Target, a DUF3224 domain-containing protein: MSTAEGTFDIDRWDDETYLDADGIKLGHVSVAKNFRGGLSGVSTARLLTAGGPVPTSAAYVAIERFVGAVDGVEGSFVLQHSAVMAGGSGDMSVRVVPDSGTGKLAGISGTLRIDKAADGTHSYRLEYEV

Starting binder: MTPKEKLEFMLSEMPIMAEILLMRFLNKEDAKAYFKKDKTKKQKKRLKKLLKEFKEFRLKAFEEYDKKQNQ

Predicted starting complex, target first:
């Protein structure tokens, strides 16, 4: 089990609401990220989002493709996100899609944790095997 | 932990969710400005004010939700 850590910036956030009825909003978001550190490269993600009349209750799912290097090993792989928040509690997972690794990342598996630092910086920790 | 501390900790562990909630709070113009690297002083000042308002709004909503769950 190896660990890659670092930070990312969000370079693009294109948000589209495709349903807004009865206090429910469903959306599609296109996100671009730039990774630094153990992951060095870029990603694009597509999110489907849901929210309603309780401002702190929401969910999203996402598919995200990373292209670059993992601890200097070049290739690409796909992450799957699932997240739900119910008022003040939440459940979140981000995992490598099986058999999505390409190049020298073929066979990569793992999970990703994402945090926000005190200064507002997005940080990540990928626990992985190749 | 206080309600504020609980909420901030939760959102620090779910930063993409935090961005989703913020973008729903902001109008389109302010949302576009949020992700710009080249913000003017005016844009920075406005966003600082809006972020404070958003934090107050979501804390109030969380306190209402928490109160209902404990009844």

The binder is a four-helix miniprotein, and its site consists mostly of target strands. These present hydrophobic residues such as W13, L47, Y60 and M85, along with a more polar stretch from R113 to K116. Target loops contribute P55, T56, G87 and G88. Nothing here is measured: all structures and effects on binding are computed predictions.

Problem: How would P15D, in the binder's second helix, change engagement with the target?

Solution: It is predicted to weaken engagement. Like proline, aspartate lies against target I114, D115, K116 and H122, and it adds a hydrogen bond to H122. Placing a negative charge near target D115 may cost more than that bond returns. The starting design remains the running best.

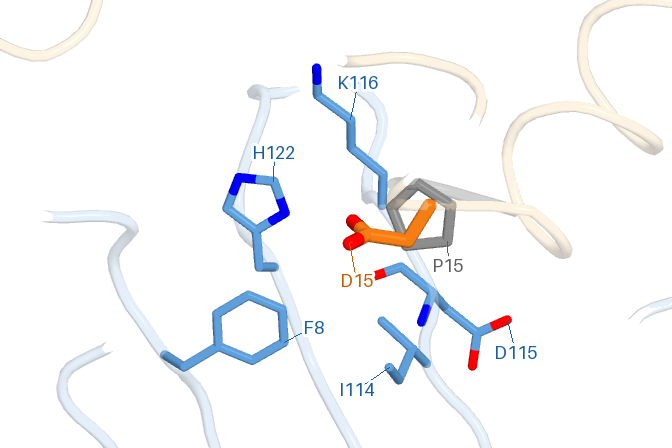
P15D beside target I114, D115, K116 and H122, with the old side chain gray, the new one orange and target residues blue. These views use one predicted model apiece and draw its polar contacts as dashes; a bond that most other predictions lack is treated as absent in the text.

Problem: In which direction does L21I, also in the second helix, shift affinity?

Solution: Upward; predicted affinity rises. Leucine touches target M85, whereas isoleucine touches target A58. Both are hydrophobic, so the gain probably reflects shape, with isoleucine branching closer to the backbone. L21I joins the running best.

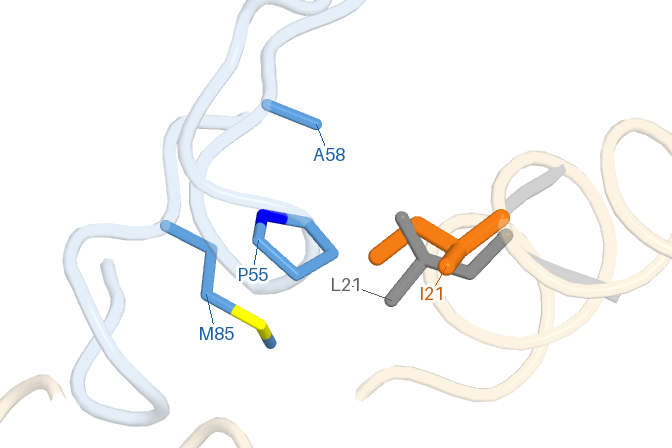
L21I with target P55, A58 and M85.

Problem: If E13D, in the first helix, were the only difference from the running best, would binding remain the same?

Solution: No, it is expected to decrease. Glutamate forms a salt bridge with target R113, while aspartate has no lasting partner. The charge is the same, but a side chain one carbon shorter apparently cannot reach. E13 stays.

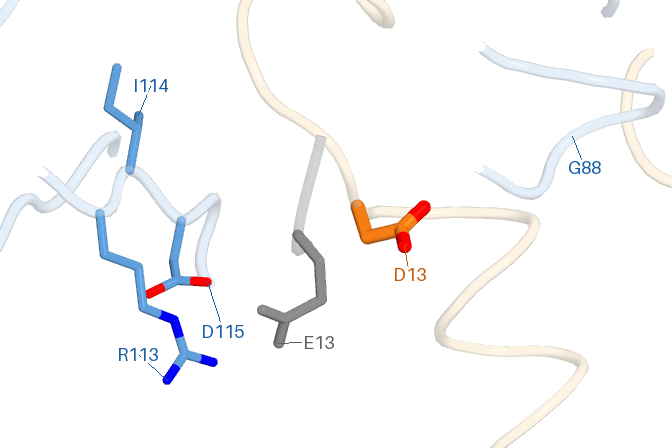
E13D near target R113, I114 and D115.

Problem: How would S12T, in the first helix, change engagement?

Solution: Predicted engagement is about the same. Serine and threonine both hydrogen-bond to target K116, backbone to backbone, so an extra methyl group plausibly matters little. The replacement is not kept.

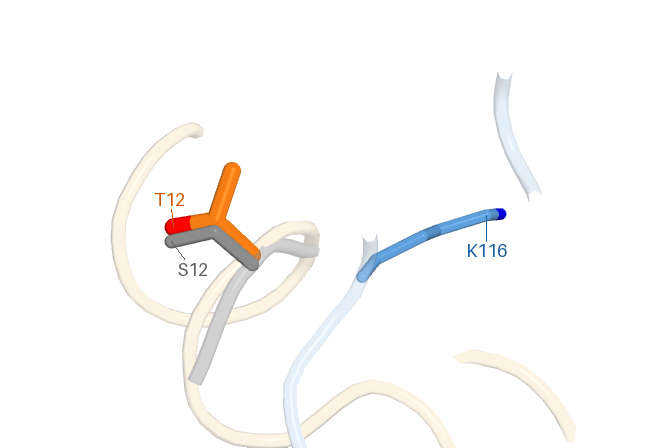
S12T beside target K116.

Problem: Which way does affinity move when S12T is combined with M23Q in the second helix?

Solution: Upward, according to the prediction. T12 keeps the backbone bond. Glutamine retains methionine's contact with target W13 and adds a hydrogen bond to target D15, a good use of an amide where an aromatic ring adjoins an acid. Elsewhere, binder K6 and R58 gain bonds to the target's loops, while a few packing contacts disappear. Since S12T alone changes little, M23Q is the likelier source of the gain. Both are carried forward.

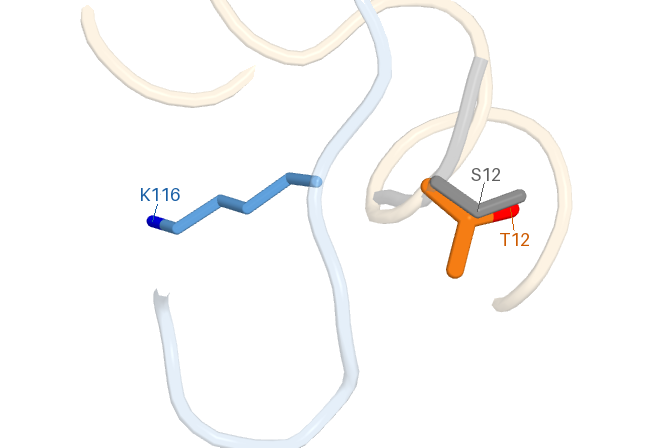
S12T, one of the two replacements, with target K116.

Problem: If F35W in the third helix and Y65F in the fourth were the only differences, would binding remain the same?

Solution: No, it is predicted to fall sharply. Tryptophan covers target I10 and W13 as phenylalanine does, but position 65, stripped of its hydroxyl, loses touch with target G87. Binder K6, E19 and R58 also lose hydrogen bonds. The blame cannot be divided between the replacements, and neither is kept.

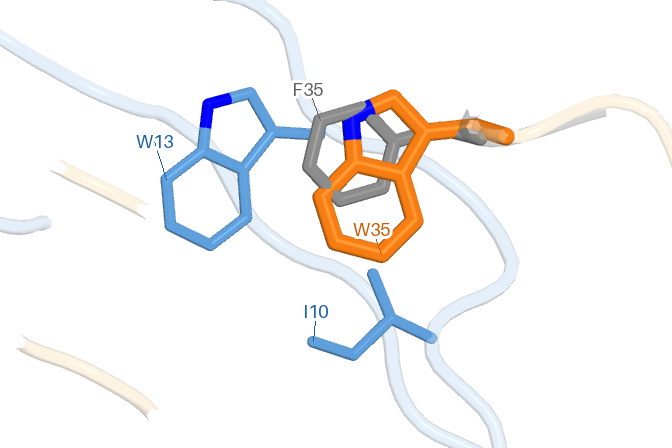
F35W against target I10 and W13.

Problem: How would F35H alone change engagement?

Solution: It greatly weakens modelled engagement. Histidine still meets target I10 and W13, but its smaller, polar ring probably suits this hydrophobic patch less well than phenylalanine. Binder T12 also loses its backbone bond to target K116. F35 stays.

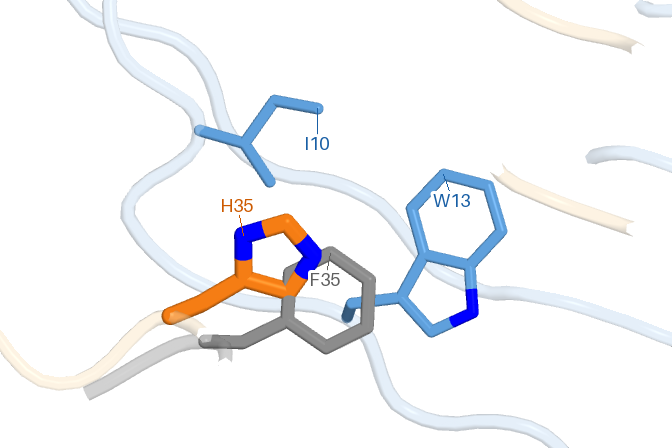
F35H against target I10 and W13.

Problem: In which direction does L11A, in the first helix, shift affinity?

Solution: Downward; predicted affinity drops. Leucine only grazes target K116. Alanine bonds to that residue's backbone, but binder T12 loses the same bond, and binder P15 parts from target H122. Removing the large side chain may let the helix settle less favorably. L11 stays.

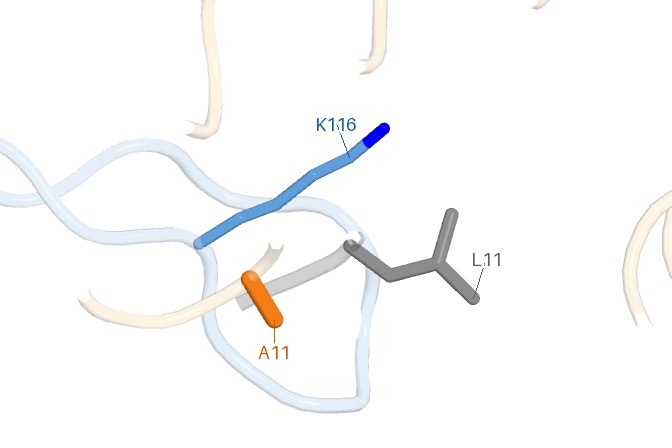
L11A near target K116.

Problem: If T12R were the only difference, would binding remain the same?

Solution: No, it is expected to decrease. The backbone bond to target K116 disappears, and arginine merely brushes target I114, D115 and K116. Serine and threonine both support that bond, which suggests that a long, positive side chain sits awkwardly beside the lysine. T12 stays.

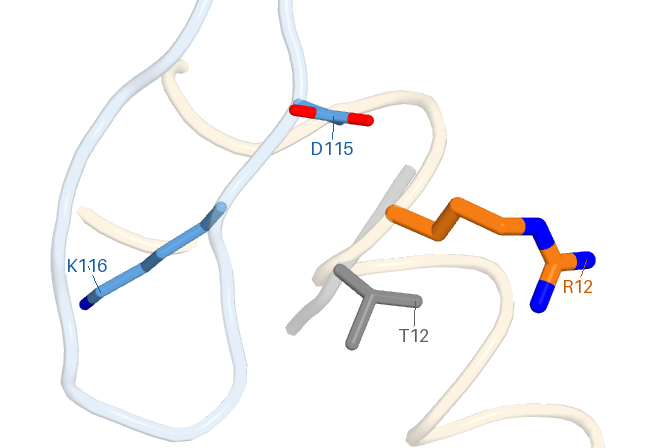
T12R near target D115 and K116.

Problem: How would A31F, in the third helix, change engagement?

Solution: It leaves predicted engagement about the same. Alanine makes no persistent contact, whereas phenylalanine reaches target W13. Binder residues already cover that ring, so another contact may add little. The running best keeps A31.

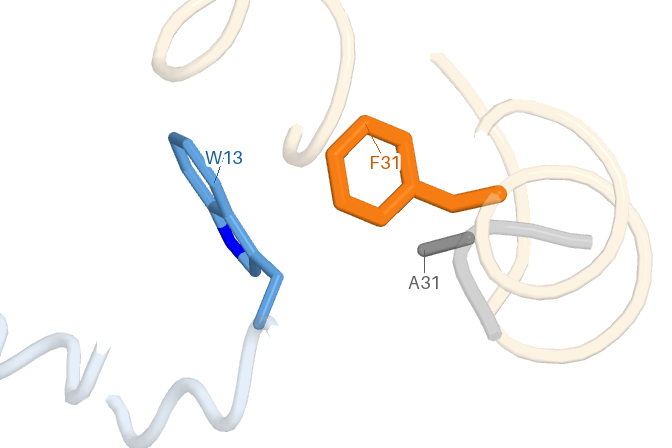
A31F beside target W13.

Problem: Which way does I20T, in the second helix, move affinity?

Solution: Steeply downward in the prediction, with no reliable bound arrangement emerging. Isoleucine nestles among target W13, L47, T49 and Y60. Threonine is also branched, but it would probably underfill this largely hydrophobic space and bury a hydroxyl there. I20 stays.

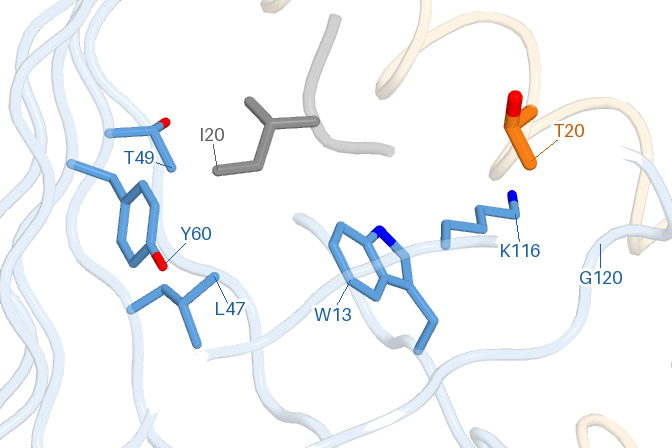
I20T, overlaid on the earlier design's pose, among target W13, L47, T49 and Y60.

Problem: If E13Q were the only difference, would binding remain the same?

Solution: Yes, it is expected to stay about the same. In the running best, glutamate lies near the like charge of target D115. Glutamine removes that pairing and hydrogen-bonds to target R113. Taken with E13D, this suggests that length matters more than charge here. E13 is retained.

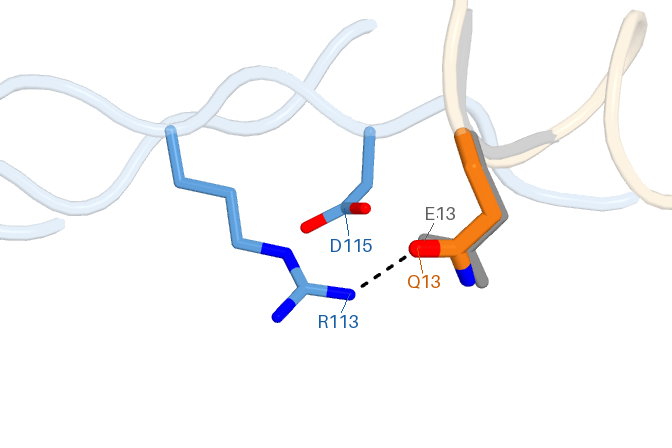
E13Q with target R113 and D115.

Problem: How would L11M in the first helix, together with E19L in the second, change engagement?

Solution: The pair weakens modelled engagement. Methionine, like leucine, hardly reaches target K116. L19 still touches target W13 but cannot reproduce glutamate's salt bridge to target K116 or its hydrogen bond to target H122. Binder Y34 also loses its bond to that lysine. These polar losses are a plausible cause, though neither replacement is tested alone. Both are dropped.

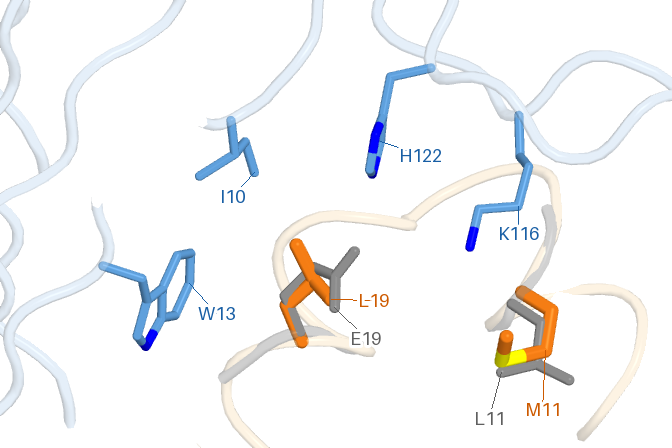
E19L and L11M with target I10, W13, K116 and H122.

Problem: In which direction does P15W shift affinity?

Solution: Downward; predicted affinity drops a long way. Tryptophan keeps proline's partners and also reaches target F8 and I10. However, binder I20 separates from target W13, and binder K6 and E19 lose hydrogen bonds. The bulky ring seems to displace more useful contacts. P15 stays.

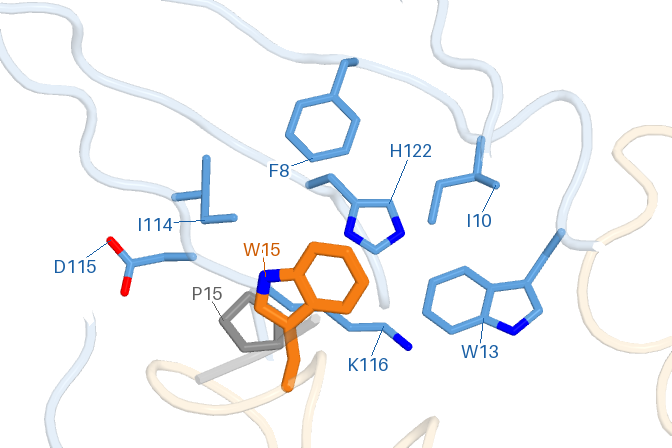
P15W among target F8, I10, W13, I114, D115, K116 and H122.

Problem: If R58M, in the fourth helix, were the only difference, would binding remain the same?

Solution: No, it is predicted to increase. Arginine hydrogen-bonds to the backbone of target P55, whereas methionine lies against target P55 and T56. This loop apparently prefers a flexible, nonpolar cover. Binder I21 also regains contact with target A58, and binder Q23 bonds to target W13. R58M joins the running best.

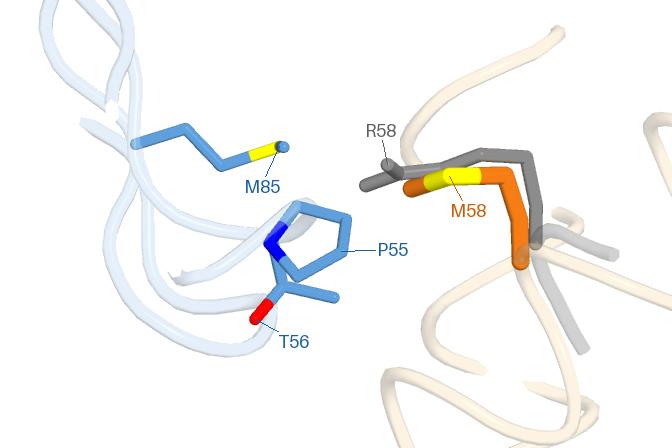
R58M with target P55, T56 and M85.

Problem: How would F57Y, in the fourth helix, change engagement?

Solution: Predicted engagement is about the same. Either ring rests on target P55, and the added hydroxyl finds no hydrogen-bond partner on the target. F57 stays.

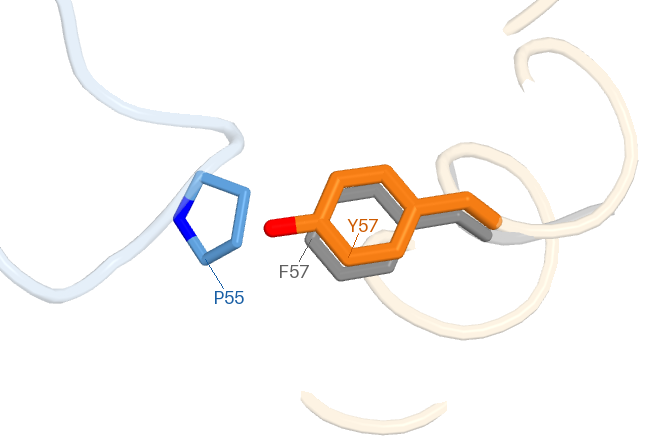
F57Y against target P55.

The best design overall carries S12T, L21I, M23Q and R58M. It is predicted to bind far better than the start, with a confidently modelled interface.

Final binder: MTPKEKLEFMLTEMPIMAEIILQRFLNKEDAKAYFKKDKTKKQKKRLKKLLKEFKEFMLKAFEEYDKKQNQ

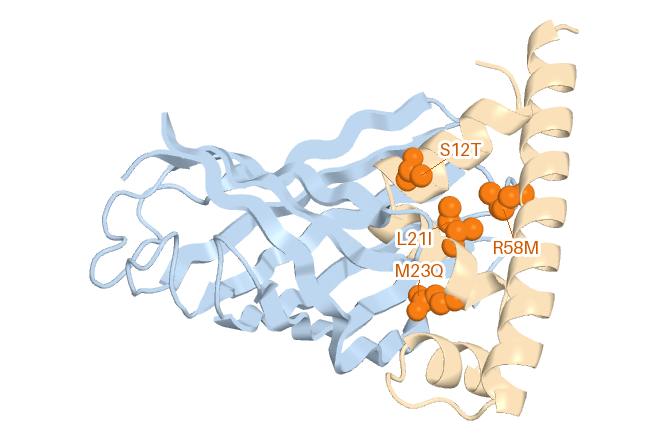
The final complex, with the target pale blue, the binder pale orange and the side chains that differ from the start shown as orange spheres.

The predictions favor a hydrophobic center on the target's strands. Binder I20 fills the space by target W13, L47, T49 and Y60, and binder F35 covers target I10 and W13; a more polar residue at either position is very costly. Binder I16 and M17, though never varied, extend this center across target Y60, and isoleucine is preferred to leucine at binder position 21.

Along the target stretch from R113 to K116, the predictions favor careful sizing: a small side chain at binder position 12 that preserves the backbone bond, a glutamate-length polar one at 13, and compact proline at 15. Binder E19 and Q23 appear useful for meeting the target's polar groups around W13, while the target's P55 loop suits methionine at binder position 58 and an aromatic ring at 57. The changes to avoid are bulk or negative charge at binder position 15, arginine at 12, and shortening the side chain at 11 or 13.